The target is the small ribosomal subunit protein bS6c from Phaeodactylum tricornutum.

Target sequence: MPLLRKYEIMILLTEEFNDSELKTWVFNYAKNLRKFSVCDISVISRGKHNLAYPIETKMKGNYIQLNFSSMPKYITNFSKTLKMDSNVLRFLVFNKQL

Starting nanobody, numbered sequentially along the chain: QVQLVETGGGLVQAGGSLRLSCAASGSTSSLAVMGWFRQAPGKEREFVATIWLREGITYYADSVKGRFTISRDNGKNMVYLQMHSLKPEDTAIYYCAAGRSPRGLTESNVDYWGQGTQVTVSS

The two are predicted to dock like this:
């Protein structure tokens, strides 16, 4: 029986995305997670927020809360994808309580 | 070629719950995404939630996080919006929306709109 854990990733994306681009980015990233048998994928747009410090000369970013269930062994792969995406300014992964 | 019909609107006390339903008919196999928008008096229509029908991925506006749940029954061509912890600011006409593109729903890329159903939350 596969062991699934609940995860949350908070993702800060470039403010340069308009609403359509943001939703498209989210769909594509979440669809990629689906390739690893991830389930219960739910996304919350947290809106644009001012940054305490500029990141790459940006003063704002789009926060996205991504919730899903996955086997722990795939989390490194999901994180690697975010690290390599130039549209991602910052992210944090939370292992939700079992 | 797709028609969307909303049901389930009405009057509810603050803190209450309501479930909206959207029935899709016609060429529904072409649909990739369905969702909900709402328009309060004097305001622009705003995004509420969407679901990608094949993938089951859900996407919510911040204003409804934790309170609203979008779901689907593809066998019945139905999408639902379960609303809990309703607030007076949730008062609006709620529109079902659908698109043939998997890019998600925005005001400018909706292919089909429903007629809307009124939700009124009294304090």
């Amino acid at each position: 029986m596969p062991l699934l854990r609940k995860y949350e990733i908070m993702i800060l994306l470039t403010e340069e995305f308009n609403d359509s681009e943001l939703k498209t980015w989210v769909f594509n990233y979440a669809k990629n997670l689906r390739k690893f048998s991830v389930c219960d994928i739910s996304v919350i747009s947290r809106g644009k927020h001012n940054l305490a410090y500029p990141i790459e000369t940006k003063m704002k970013g789009n926060y996205i809360q991504l919730n899903f269930s996955s086997m722990p062994k795939y989390i490194t792969n999901f994180s690697k994808t975010l690290k390599m995406d130039s549209n991602v300014l910052r992210f944090l992964v939370f292992n939700k309580q079992l | 070629q797709v028609q969307l019909v909303e049901t389930g609107g009405g009057l509810v006390q603050a803190g209450g719950s309501l479930r909206l339903s959207c029935a899709a008919s016609g060429s529904t196999s072409s649909l990739a995404v369905m969702g909900w928008f709402r328009q309060a008096p004097g305001k622009e229509r705003e995004f509420v939630a969407t679901i990608w029908l094949r993938e089951g991925i859900t996407y919510y506006a911040d204003s409804v996080k934790g309170r609203f749940t979008i779901s689907r029954d593809n066998g019945k061509n139905m999408v639902y919006l379960q609303m809990h912890s309703l607030k007076p600011e949730d008062t609006a006409i709620y529109y079902c929306a659908a698109g043939r593109s998997p890019r998600g729903l925005t005001e400018s890329n909706v292919d089909y709109w429903g007629q809307g159903t009124q939700v009124t939350v009294s304090s």

All structures here are models, and every effect on binding is predicted from them rather than measured.

The first variant combines G56→F in CDR2 with T106→I in CDR3, and the calculation strongly disfavors it. In the starting nanobody, G56 grazes target I41 and T106 rests against target D19 and S20. The variant cannot be placed reliably, so its new contacts are unknown. A ring may crowd position 56, or isoleucine may suit the polar patch poorly.

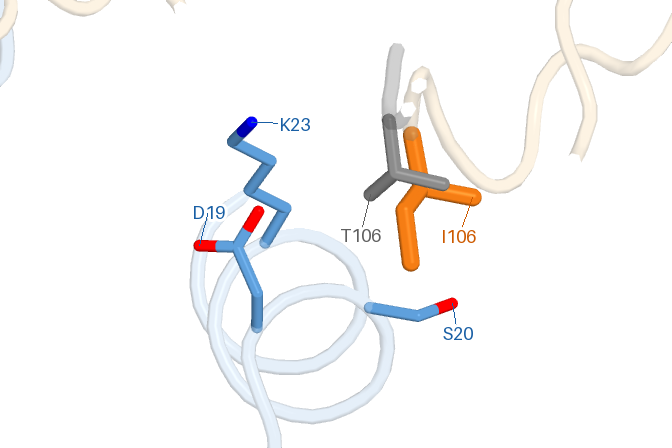
T106→I on the earlier pose near target D19, S20 and K23, with the old side chain gray, the new one orange and target residues blue. Only one of the repeated predictions is pictured each time, with dashes for its possible hydrogen bonds; the text follows the consensus of the predictions, so the two can differ.

Pairing E55→Q with I57→F is expected to hurt badly. Binder E55 lies against F27 on the target's helix, while I57 fits against target A30 and I41. No dependable pose emerges. Glutamine keeps the size but removes the charge, and phenylalanine may be too bulky for the space between helix and loop.

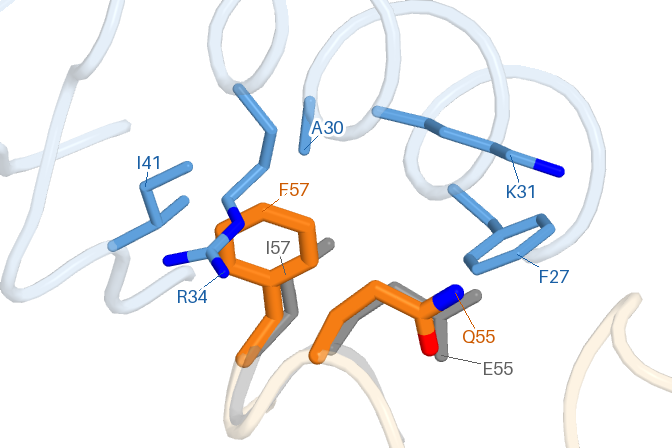
I57→F and E55→Q on the earlier pose, beside target F27, A30, K31 and I41.

With T58→S and R103→E, the modelled interaction gets weaker. Serine keeps the backbone hydrogen bonds that T58 makes to target I41 and V43, but trades a bond to S42 for one to the I41 backbone. In CDR3, R103 has a backbone hydrogen bond to target T24, whereas glutamate makes no lasting contact. Binder Y59 also loses target I64. These losses plausibly explain the drop, though either change could cause them.

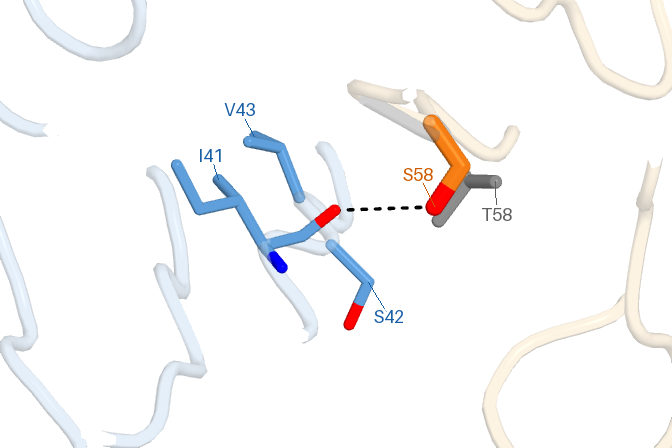
T58→S beside target I41, S42 and V43.

Two CDR3 changes, L105→Y and N109→Q, give a variant that is far inferior by the score. L105 has a backbone hydrogen bond to target K23, and N109 just reaches target S20. Both replacements are larger and might displace the loop, but there is no trustworthy model to check.

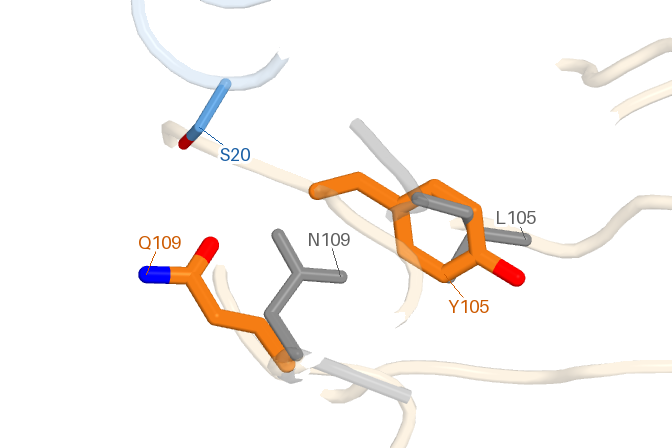
L105→Y and N109→Q on the earlier pose, near target S20.

The calculation also heavily disfavors R103→Y with S108→G, again in CDR3. R103 supplies the backbone bond to target T24, while S108 has no persistent contact. The variant's placement is uncertain, and the old contacts say little about why. A ring at 103 or extra flexibility at 108 could alter the loop's shape.

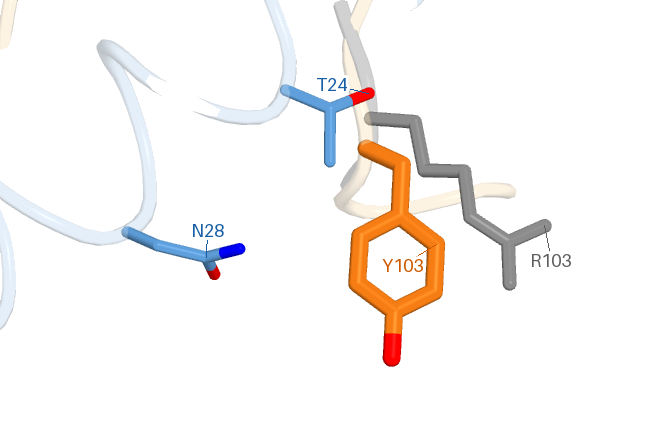
R103→Y on the earlier pose, near target T24 and N28.

R54→E in CDR2 together with G99→L in CDR3 is favored by the calculation. Neither position holds a steady contact before or after. The gains appear elsewhere: binder E55 forms a salt bridge with target K31, and binder G104 gains a backbone hydrogen bond to target T24. Swapping positive for negative charge may suit the nearby lysine, and leucine may steady CDR3, but the two effects are not separated. This becomes the working design.

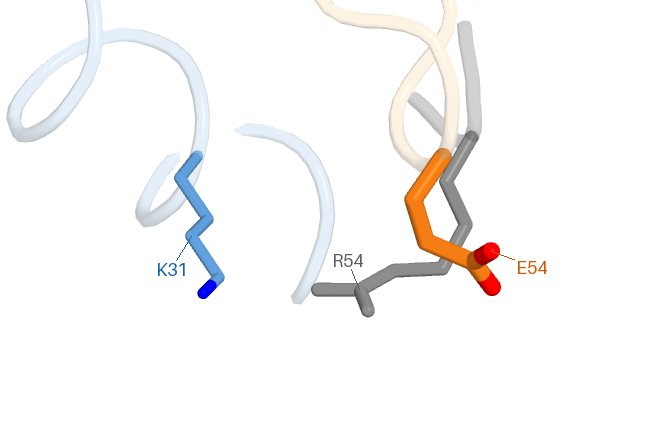
R54→E with target K31.

Adding G56→A and R100→K is expected to help. Glycine 56 only brushes target I41, and alanine lightly touches both I41 and R34. Position 100 in CDR3 stays without a steady contact. So small a difference hardly explains the gain, although a methyl group could stiffen the CDR2 turn without the bulk of the earlier phenylalanine. Both changes join the working design, on which the following variants are built.

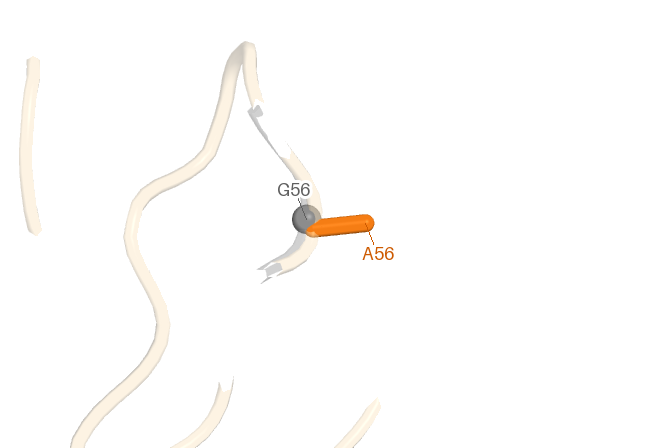
G56→A, with no target residue close enough to be drawn.

G104→A with T106→A is inferior by the score. The backbone of G104 hydrogen-bonds to target S20 and T24, whereas alanine leans against K23 instead. Shortening T106 removes its contact with target D19 and S20. Binder T58 gains a bond to target S42 and L105 one to K23, but W52 loses K23 and the E55 salt bridge to K31 disappears. Glycine may be what lets CDR3 approach the helix so closely, though the trimmed threonine could matter as much.

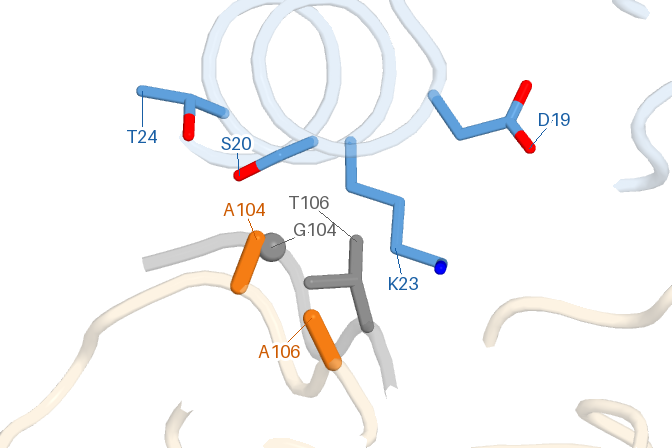
G104→A and T106→A beside target D19, S20, K23 and T24.

The modelled interaction gets much weaker with T58→E and T106→V, and no reliable complex is found. T58 pairs with the backbone of target I41 and V43, at the edge of a strand, where a long charged side chain may fit poorly. Valine keeps the shape of T106 but lacks its hydroxyl, which plausibly suits target D19 and S20.

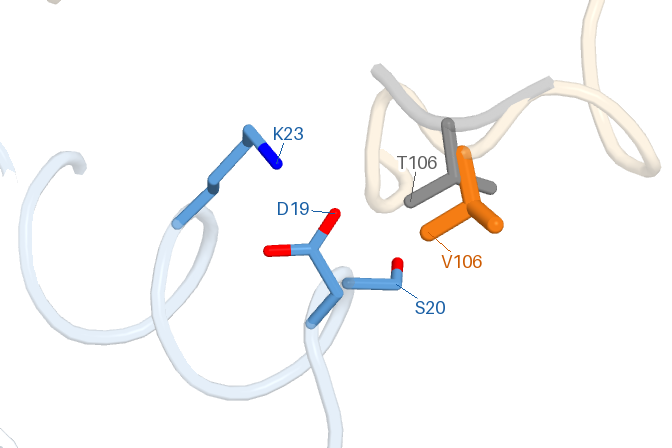
T106→V on the earlier pose, near target D19, S20 and K23.

Next come T58→D and P102→A, which are expected to hurt severely. Aspartate is a poor strand former and puts a charge where T58 meets the target backbone. Alanine removes the proline ring that sits against target F27 and probably restrains CDR3. Either could explain why the model settles on no convincing arrangement.

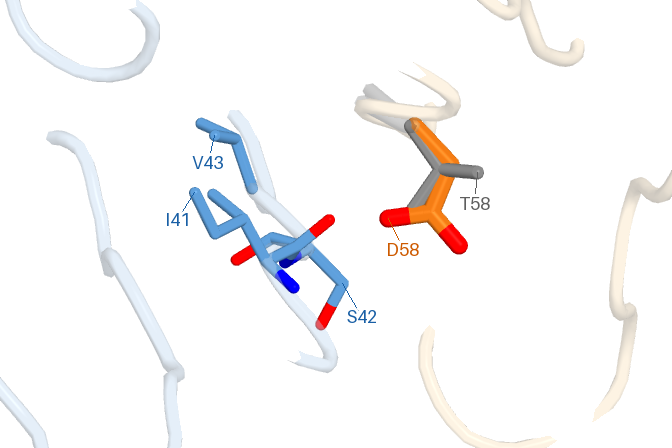
T58→D on the earlier pose, beside target I41, S42 and V43.

T58→Y plus G104→N ranks far below the working design by the score. Both original residues make close backbone hydrogen bonds, T58 to the target's strand edge and G104 to its helix. Larger side chains might obstruct these approaches, but the predicted pose is too uncertain to show it.

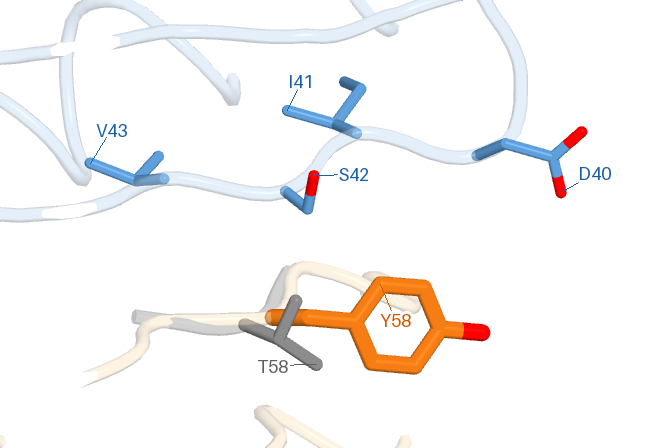
T58→Y with target D40, I41, S42 and V43.

A variant carrying Y59→K and R103→Y is strongly disfavored by the calculation and has no dependable placement. In the working design, R103 only skims target T24. Y59 in CDR2 does much more, bridging target K23 and V26 on the helix and V43 and S45 on the strand. Lysine would replace that broad ring with a positive charge near K23, although R103→Y has also appeared in another poorly ranked pair.

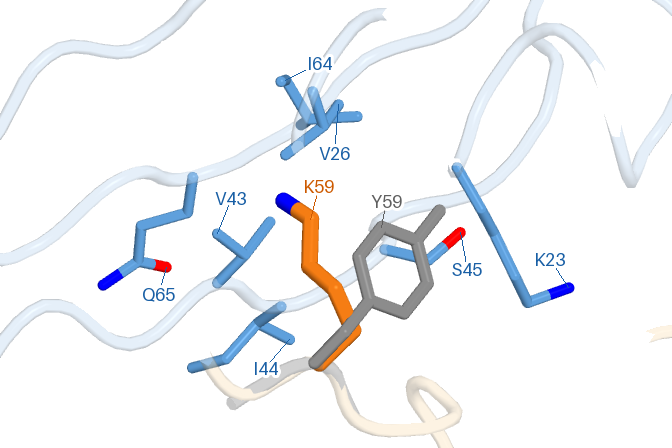
Y59→K on the earlier pose, among target K23, V26, V43, S45 and I64.

Combining I57→Y with T58→Q makes the modelled interaction far weaker. I57 now nestles among target F27, A30, K31 and I41, right beside the backbone pairing made by T58. The new contacts cannot be established, but enlarging both neighbors could push CDR2 away.

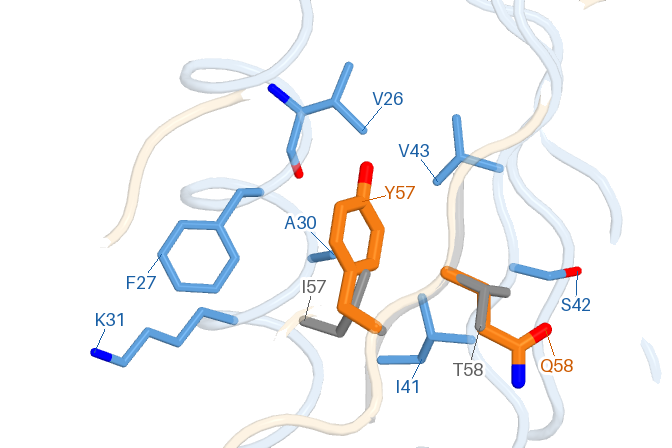
I57→Y and T58→Q on the earlier pose, near target F27, A30, K31, I41 and V43.

For I57→W with Y59→W, the calculation predicts a large loss. These two binder positions cover the largely nonpolar surface between the target's helix and strand, including V26, A30, I41 and V43. Tryptophan is hydrophobic too, yet no credible pose results, which suggests that shape matters as well as oiliness.

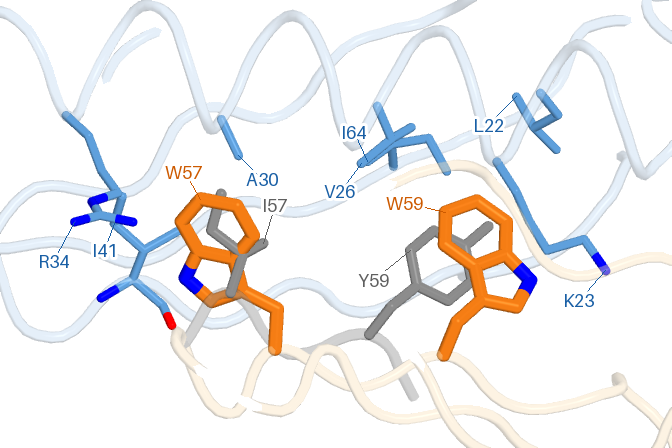
Y59→W and I57→W near target K23, V26, A30, I41 and I64.

Y59→R and G104→I together are expected to hurt greatly, and the complex is again poorly defined. Arginine is long but cannot reproduce the tyrosine's fit against target V26 and V43, and it brings charge near K23. Isoleucine adds branched bulk where the glycine backbone meets target S20 and T24.

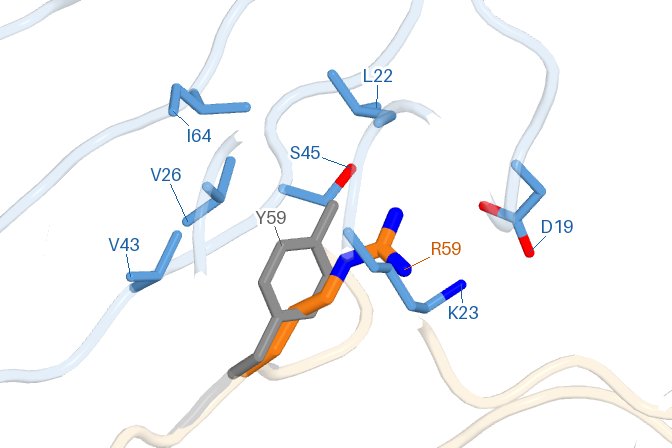
Y59→R on the earlier pose, among target K23, V26, V43, S45 and I64.

By the score, Y59→N with N109→R is greatly inferior. Asparagine is probably too small and polar to cover the surface under Y59. In the working design N109 hydrogen-bonds to target S20, a bond that a much longer arginine may not keep. Without a reliable pose, both ideas remain inferences.

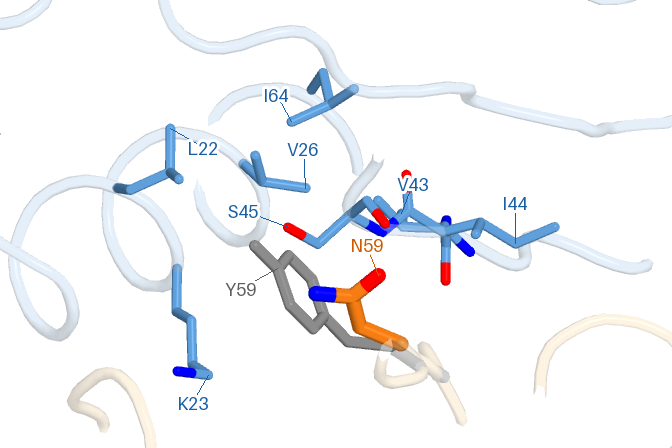
Y59→N on the earlier pose, near target K23, V26, V43 and I64.

The modelled interaction weakens sharply with E55→G and T58→N, and the nanobody shifts. Glycine retains the backbone hydrogen bond of E55 to target R34, but gives up the contact with F27 and K31, including the salt bridge. Asparagine keeps the backbone pairing with target V43 and loses that with I41. Binder I57, K65 and P102 also lose contact with target I41, R46 and F27, respectively. Loosening two CDR2 anchors seems to disturb the wider interface.

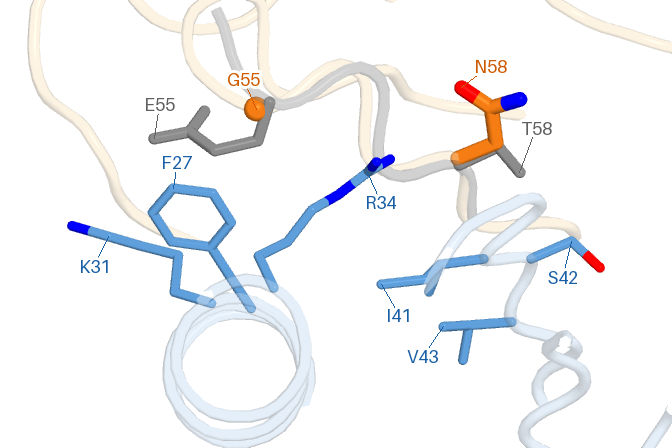
E55→G and T58→N with target F27, K31, R34, I41 and V43.

E55→H alongside N109→D is heavily disfavored by the calculation, with no well-defined binding position. Histidine removes the negative partner of target K31. Aspartate adds charge where N109 bonds to target S20, perhaps uncomfortably near target D19. The pair does not reveal which matters more.

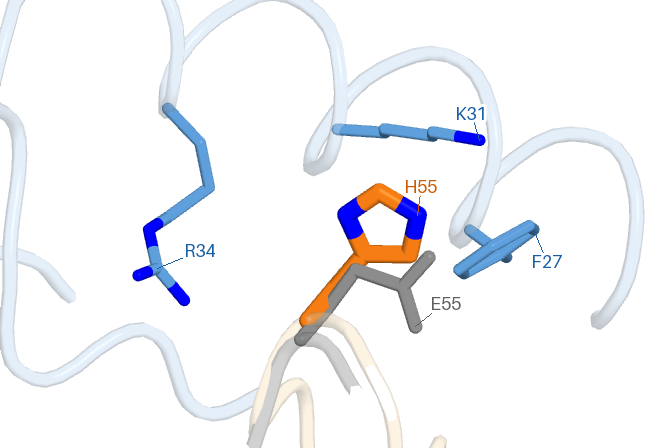
E55→H on the earlier pose, beside target F27, K31 and R34.

The best design overall carries R54→E, G56→A, G99→L and R100→K. It is far superior to the start by the score, and its interface is predicted with confidence.

Final sequence: QVQLVETGGGLVQAGGSLRLSCAASGSTSSLAVMGWFRQAPGKEREFVATIWLEEAITYYADSVKGRFTISRDNGKNMVYLQMHSLKPEDTAIYYCAALKSPRGLTESNVDYWGQGTQVTVSS

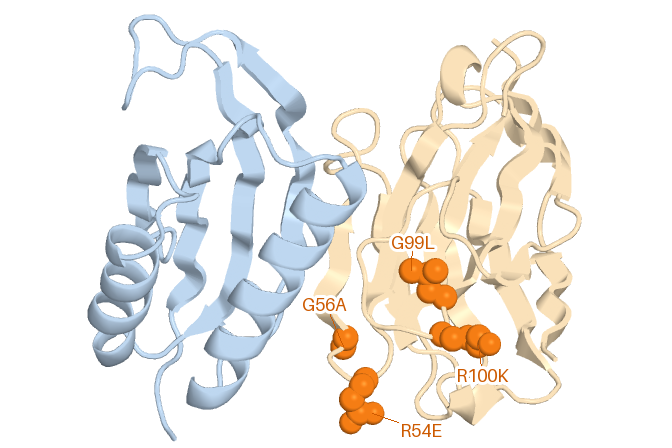
The final complex, with the target pale blue, the binder pale orange and side chains that differ from the start as orange spheres.

The predictions favor a binder that extends the target's strand while covering the neighboring helix. Binder T58, Y60 and D62 pair with the backbone of target I41, V43 and S45, and D62 adds a salt bridge to R46. Compact threonine appears best suited to position 58. Between strand and helix, the models favor a medium-sized aliphatic residue at 57 and tyrosine at 59. Binder F47, W52 and P102 supply rings against target K23 and F27, and an acidic residue at 55 complements K31. Near target D19, S20 and T24, they favor glycine at 104 and small, neutral polar side chains at 106 and 109.

The calculations argue against large rings at 56 and 57, charge or bulk at 58, replacing Y59, losing the acid at 55 and adding a side chain at 104. Because every change comes paired with another, these are patterns rather than isolated effects. The predicted gains come from positions at the margin of the interface or outside it, with the central contact residues left intact.